The starting design is a helical minibinder of 65 residues, modelled against the protein component of ribonuclease P from Crocinitomicaceae. All structures and binding outcomes described here are computed predictions, and none has been measured in the laboratory.

Target sequence: MNESFGKEYKLCSKKVMATVFEEGKTEKVYPFLLRYLAVDLRTNTRFQIVISVPKRKFKKAVDRNRIKRLIREAVRKKKYIIEEAITEEESQLALFLIYTSSQEESYQKIIDKIEALFLRLVENRA

Starting binder sequence: DYALEVSDKIMAAIEEPPSKRALRMLTTLEAELRRNGAKQSVISWVISLKQYARRDVAEDEAAAQ

The predicted pose of the binder on its target:
């Protein structure tokens, strides 16, 4: 299982993000809200992702960064769900993931919900 | 580029402003999108973000009790 999760997975293009917002689909699995779109990316990865933890509920940067690290680790462990479902012949995915809880949820809840979210994504992308 | 302008407005609303301001910004954006005949996909996305913002407002008001 390839669990590397480097900068090649980071969605940086404002143009791609705008297209994801305009044309994408939405999945919801509390505490996550996901906007996603099938796109052609410039990397060899099956997807790129932005992880957003809004400042209005977590004023301290240390808290936001800790939550983002937990989410990033969960994505690293569960991205195989996406990578096994999407072949080289298919378009890749651009993902915009928002953490919607006002509380720092446990890692176990975060990883269980990321798994559920990715399973819904691969089921509904067809 | 209109898509970039809309994306910037969405990003401005979801990251930093207090929950009531975020809700007003998204409500204004939804009305603008509807007047301009925007695709239902983006309108539905904004509606989803508004639902999240409404929950934040309710939580903020409950905490102020």
């Amino acid at each position: 299982m390839n669990e590397s999760f480097g900068k090649e997975y980071k969605l940086c293009s404002k143009k791609v993000m705008a297209t994801v917002f305009e044309e994408g689909k939405t999945e919801k699995v509390y505490p996550f809200l996901l906007r996603y779109l099938a796109v052609d990316l410039r990397t060899n990865t099956r997807f790129q992702i932005v992880i957003s933890v809004p400042k209005r509920k977590f004023k301290k940067a240390v808290d936001r960064n800790r939550i983002k690290r937990l989410i990033r680790e969960a994505v690293r462990k569960k991205k195989y769900i996406i990578e096994e479902a999407i072949t080289e012949e298919e378009s890749q995915l651009a993902l915009f993931l928002i953490y919607t809880s006002s509380q720092e949820e446990s890692y176990q809840k975060i990883i269980d919900k990321i798994e559920a979210l990715f399973l819904r994504l691969v089921e509904n992308r067809a | 580029d209109y898509a970039l302008e809309v994306s910037d407005k969405i990003m401005a609303a979801i990251e930093e402003p207090p929950s009531k301001r975020a809700l007003r910004m998204l409500t204004t954006l939804e009305a603008e999108l509807r007047r301009n005949g925007a695709k239902q996909s983006v309108i539905s996305w904004v509606i989803s973000l508004k639902q999240y913002a409404r929950r934040d407002v309710a939580e903020d008001e409950a905490a102020a009790q």

The binder rests on the target mainly through its first and third helices. From helix 1, Leu4, Ser7, Ile10, Met11 and Ile14 cover a patch formed by target Lys14, Ala18, Phe21 and Phe96. From helix 3, Trp45 lies against target Phe21 and the strand residues Thr26, Leu33, Arg35 and Ile98. Charged pairs surround this centre: binder Lys39 meets target Glu23, while binder Glu16, Asp56, Glu59 and Asp60 face a basic target loop carrying Lys55, Arg56 and Lys57. Each step makes one mutation in the current lead, initially the starting design, and is compared with that lead.

## Step 1: L49F

Binder Leu49, in helix 3, only grazes target Leu33 and Ile98. When it becomes phenylalanine, predicted affinity falls sharply. The variant cannot be placed reliably on the target, so its contacts are unknown, but the rigid ring may be too large for the space. The mutation is discarded.

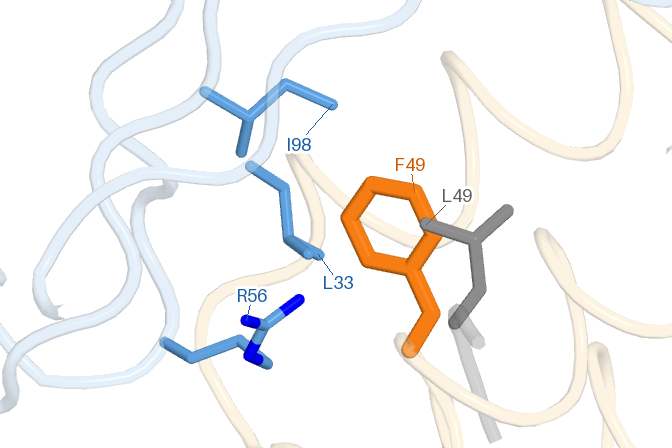
L49F beside target Leu33, Arg56 and Ile98, with the old side chain in gray, the new one in orange and target residues in blue. These views use one predicted model apiece and draw its polar contacts as dashes; the description keeps to bonds found in a majority of the models.

## Step 2: I14Y

This mutation puts tyrosine in place of helix 1 residue Ile14, which contacts target Phe96 and hydrogen bonds through its backbone to target Arg56. The variant is predicted to bind worse, and isoleucine stays. Tyrosine keeps the backbone bond, reaches target Pro54, Arg56 and Ile98, and bonds to the backbone of target Tyr99. However, it leaves Phe96, and binder Ile10 parts from target Phe21, suggesting that the ring disturbs the hydrophobic seating of the helix.

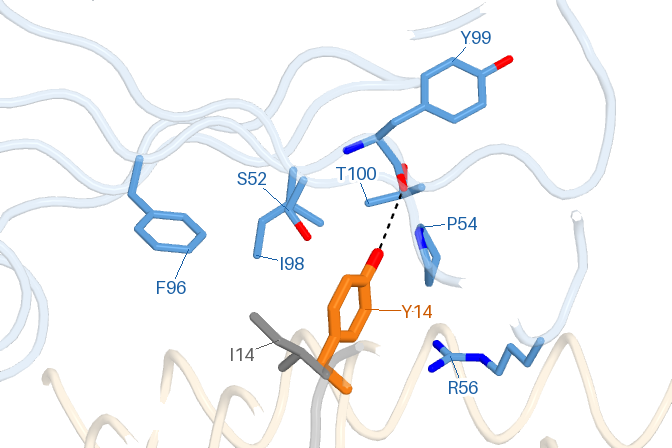
I14Y among target residues including Pro54, Arg56, Phe96, Ile98 and Tyr99.

## Step 3: S48T

Ser48 of binder helix 3 hydrogen bonds to target Lys28. Changing it to threonine is predicted to strengthen binding, and the variant becomes the current lead. Thr48 rests against target Leu33 instead of bonding to Lys28, while binder Trp45 loses touch with target Thr26. The added methyl group probably gains more from nonpolar packing than serine did from a bond that competes with water.

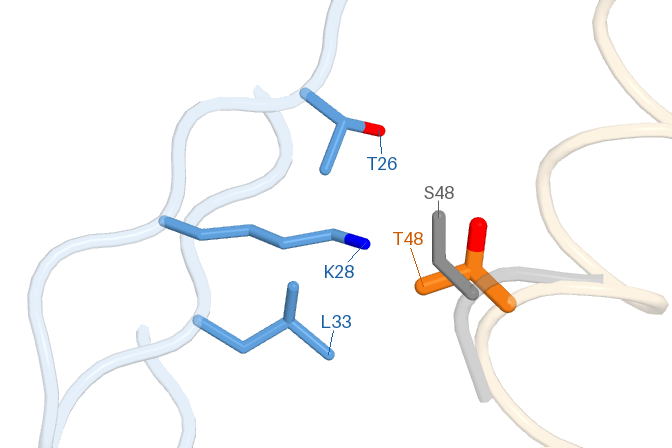
S48T with target Thr26, Lys28 and Leu33.

## Step 4: K39H

Histidine replaces binder loop residue Lys39, which lies against target Glu22 and forms a salt bridge with Glu23. Predicted affinity is essentially unchanged, so the lead keeps lysine. His39 only brushes Glu22 and makes no salt bridge, which suggests that this ion pair contributes little.

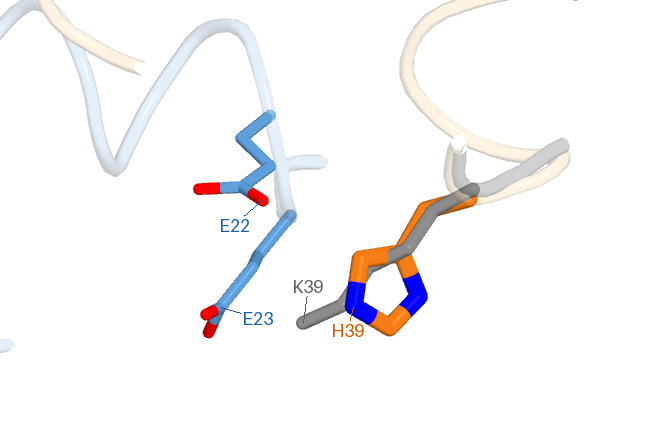
K39H next to target Glu22 and Glu23.

## Step 5: L49F with Thr48

Binder Leu49, in marginal contact with target Leu33 and Ile98, is again changed to phenylalanine, now with threonine as its neighbour. The predicted effect is strongly negative, and leucine is retained. Once more no dependable binding arrangement emerges, so the intolerance of the ring seems to hold with either serine or threonine at position 48.

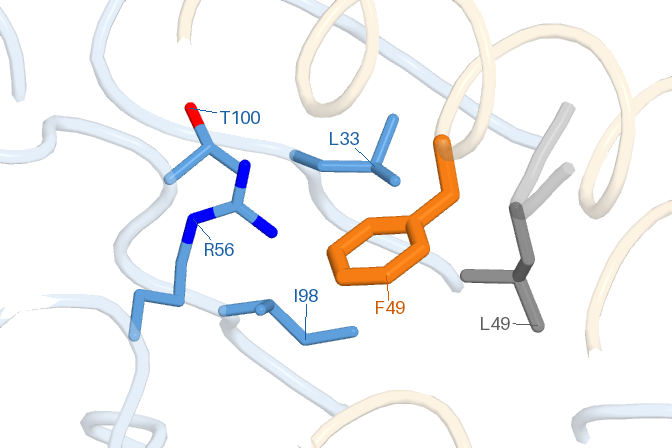
L49F with target Leu33, Arg56, Ile98 and Thr100.

## Step 6: A3I

Near the start of binder helix 1, Ala3 scarcely reaches target Ala18 and Glu22. With isoleucine here, predicted affinity rises, and the mutation joins S48T in the current lead. Ile3 sits against both residues of the target helix, plausibly covering surface that alanine leaves open, including the nonpolar stem of the glutamate. This appears to outweigh two distant losses, the bond from binder Arg55 to the backbone of target Thr100 and the salt bridge from binder Asp60 to target Lys57.

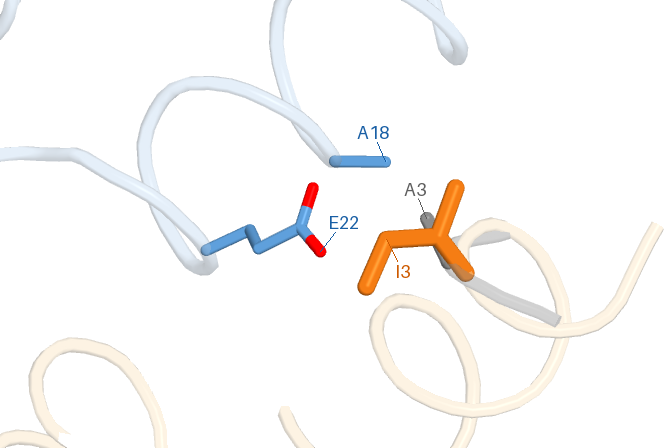
A3I facing target Ala18 and Glu22.

## Step 7: K39R

Binder Lys39, still touching target Glu22 and paired with Glu23, now becomes arginine. The variant is predicted to bind about as well as the lead and is not adopted. Arg39 lies along both glutamates without a salt bridge, and a backbone bond between binder Val42 and target Glu22 disappears. Together with the histidine result, this points to a permissive loop position.

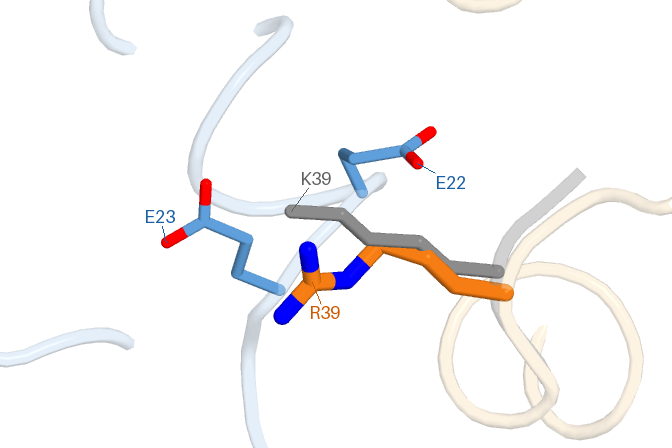
K39R alongside target Glu22 and Glu23.

## Step 8: A22Y

Ala22, in binder helix 2, makes only glancing contact with target Arg56. Tyrosine in its place is predicted to weaken binding, and the lead is unchanged. The ring does settle against Arg56, often a favorable pairing, so the contacts do not explain the result. One possibility is that its bulk crowds the target loop or the binder's own helices.

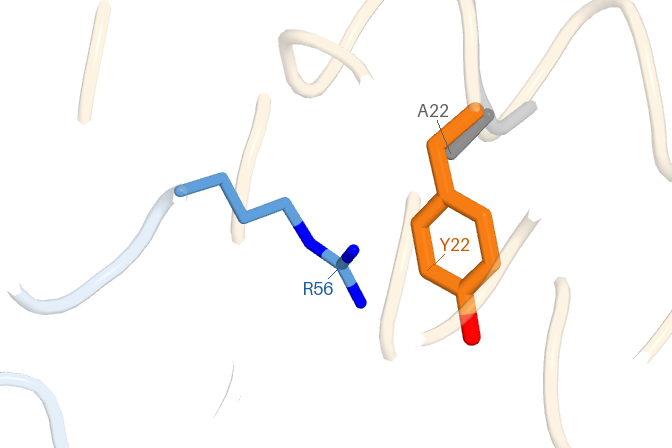
A22Y near target Arg56.

## Step 9: D56E

Asp56 of binder helix 3 forms salt bridges with target Arg56 and Lys57 and also leans on the latter. Lengthening it to glutamate leaves predicted affinity about level, and aspartate stays. Glu56 keeps the bridge to Arg56 and the packing against Lys57 but loses the second bridge, while the backbone of binder Pro17 gains a bond to Arg56. These changes may roughly cancel.

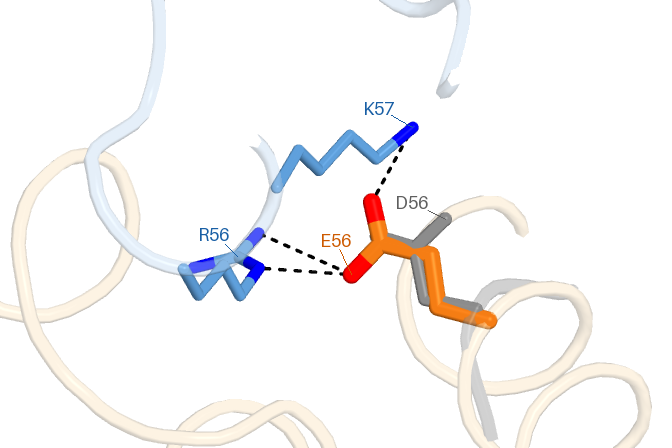
D56E with target Arg56 and Lys57.

## Step 10: E15K

At the end of binder helix 1, Glu15 hydrogen bonds to target Ser52 and shares a backbone bond with target Lys55. Reversing its charge with lysine has no clear predicted effect, and the mutation is not kept. The Ser52 bond is lost, as is the packing of binder Ser41 on target Glu23 and of binder Asp56 on target Lys57. The backbone bond survives, and the side chain appears to matter little.

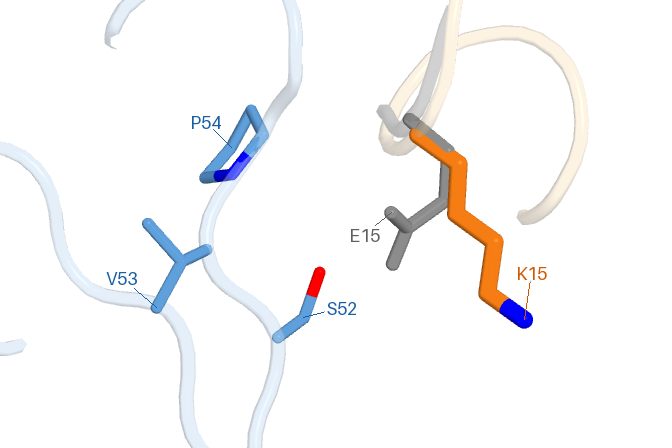
E15K beside target Ser52, Val53 and Pro54.

## Step 11: L49I

Binder Leu49, at the fringe of target Leu33 and Ile98, is exchanged for its isomer isoleucine. Predicted affinity falls, though less than with phenylalanine, and leucine remains. Ile49 makes no consistent contact with the target. Since the two isomers are equal in size, bulk alone cannot account for this position. Leucine's particular shape may support helix 3 in a way that neither a ring nor a side chain branched next to the backbone can.

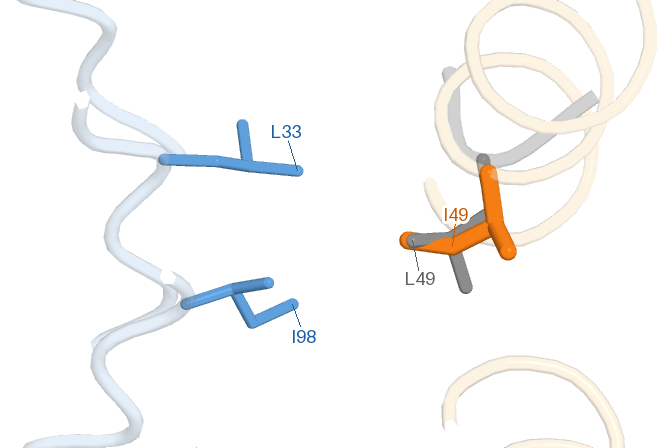
L49I with target Leu33 and Ile98.

## Step 12: E59D

Glu59, toward the end of binder helix 3, forms a salt bridge with target Lys57. Shortening it to aspartate makes little difference to predicted binding, and the lead stands. Asp59 has no lasting target contact, and binder Ser41 loses its packing against target Glu23. The bridge seems dispensable, perhaps because binder Asp56 also engages Lys57.

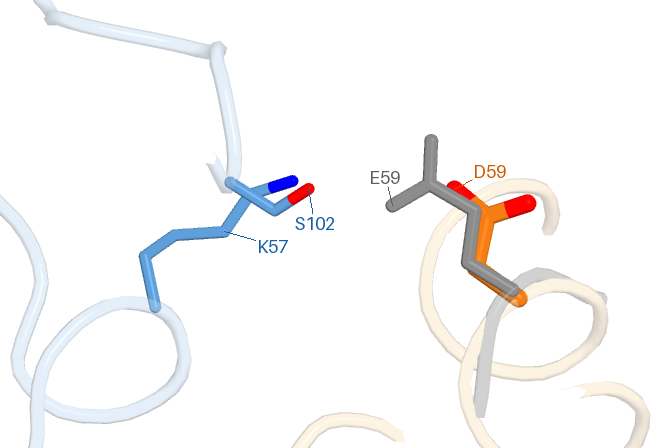
E59D near target Lys57 and Ser102.

## Step 13: W45M

Methionine replaces Trp45 of binder helix 3, which spans target Phe21, Thr26, Leu33, Arg35 and Ile98. The variant is predicted to bind far worse and is set aside. Met45 reaches only Phe21 and Arg35, and binder Lys39 loses its hold on target Glu22 and Glu23. New contacts elsewhere, such as binder Tyr52 against target Tyr30, do not compensate. A slim, flexible chain probably cannot cover the strand surface as the broad indole ring does.

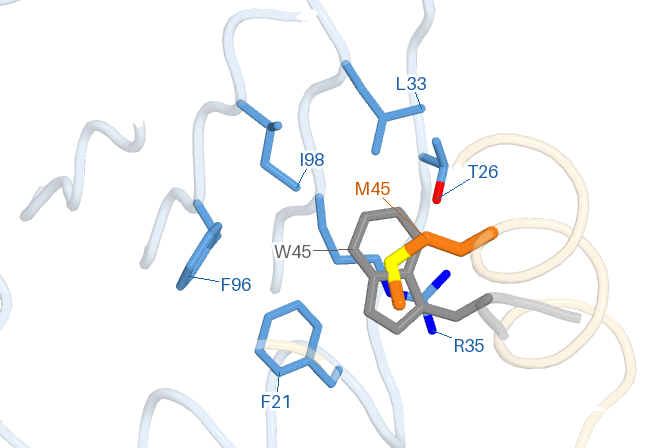
W45M among target Phe21, Thr26, Leu33, Arg35, Phe96 and Ile98.

## Step 14: T48Y

Binder Thr48, which rests on target Leu33, is enlarged to tyrosine. The predicted effect is negative, so threonine is kept. Tyr48 lies against target Thr26 and Lys28 and gives up Leu33. Both serine and tyrosine lack that contact and rank below threonine, which supports the inference that compact packing on Leu33 is what counts here.

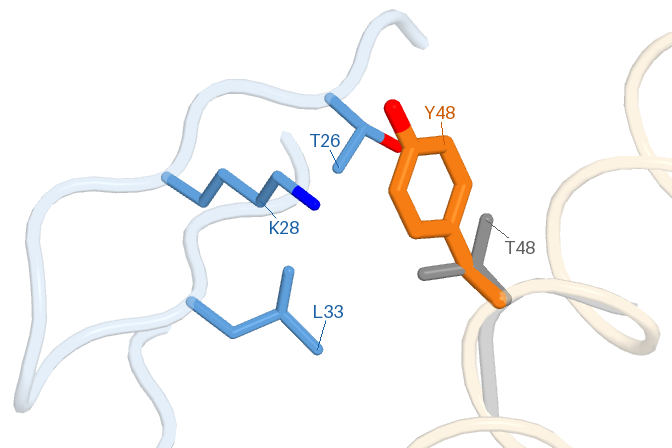
T48Y with target Thr26, Lys28 and Leu33.

## Step 15: P18D

Pro18, in the loop after binder helix 1, lies just within reach of target Arg56. Aspartate here is predicted to strengthen binding and is carried into the current lead. Asp18 itself still hardly meets Arg56, but its surroundings rearrange. The backbone of binder Pro17 bonds to target Lys59, binder Ala22 meets Arg56, and binder Arg55 bonds to the backbone of target Thr100. Meanwhile, binder Ile14 loses its bond to Arg56, and binder Glu15 and Glu16 lose their polar links to target Lys55. The contacts give no clear cause, although a freer loop or added negative charge near a basic surface could contribute.

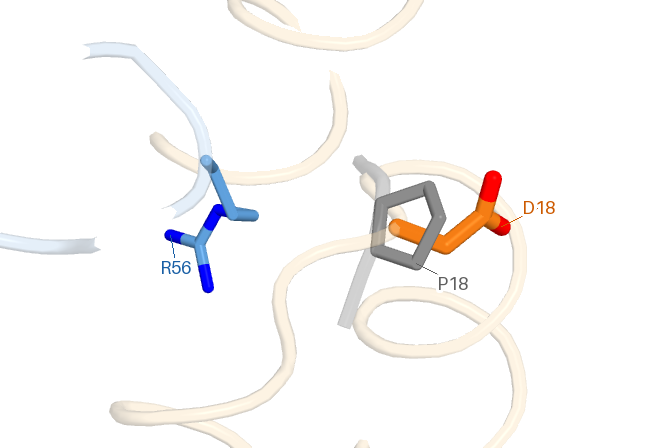
P18D beside target Arg56.

## Step 16: E59L

Binder Glu59, paired with target Lys57, is changed to uncharged leucine. Predicted affinity holds roughly steady, and glutamate is retained. Leu59 only skims target Lys57 and Ser102. As with aspartate, losing the salt bridge has no evident cost, consistent with a peripheral role.

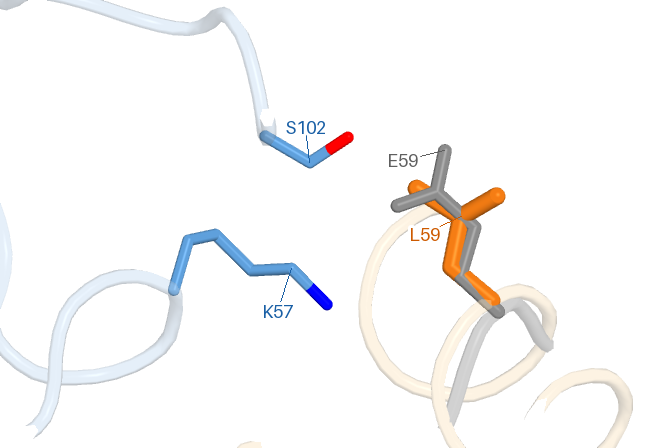
E59L with target Lys57 and Ser102.

## The resulting design

The best design of the series combines A3I, P18D and S48T. It is predicted to bind far better than the starting design, and its interface is modelled with confidence.

Final binder sequence: DYILEVSDKIMAAIEEPDSKRALRMLTTLEAELRRNGAKQSVISWVITLKQYARRDVAEDEAAAQ

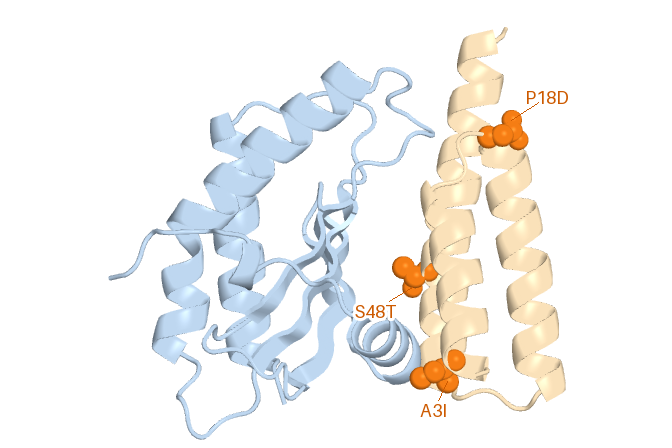
The whole final complex, with the target in pale blue, the binder in pale orange and the side chains that differ from the start as orange spheres.

The predictions favor a binder that closely covers the largely nonpolar surface around target Phe21, Leu33, Phe96 and Ile98. On binder helix 3, this calls for the broad ring of tryptophan at position 45, a compact threonine at 48 to meet Leu33, and leucine at 49, despite its slight direct contact. On helix 1, Ile10, Met11 and Ile14 cover the same surface, although only position 14 is varied, and isoleucine at position 3 extends the packing to target Ala18 and Glu22.

Near the basic target loop, the predictions prefer aspartate to proline at binder position 18 and accept either acidic residue at 56. They are largely indifferent to the substitutions at 15, 39 and 59, so individual polar side-chain contacts there seem to offer little. The changes they disfavor are methionine at 45, phenylalanine or isoleucine at 49, and tyrosine at 14, 22 or 48, where the larger ring finds new contacts and predicted affinity nevertheless falls.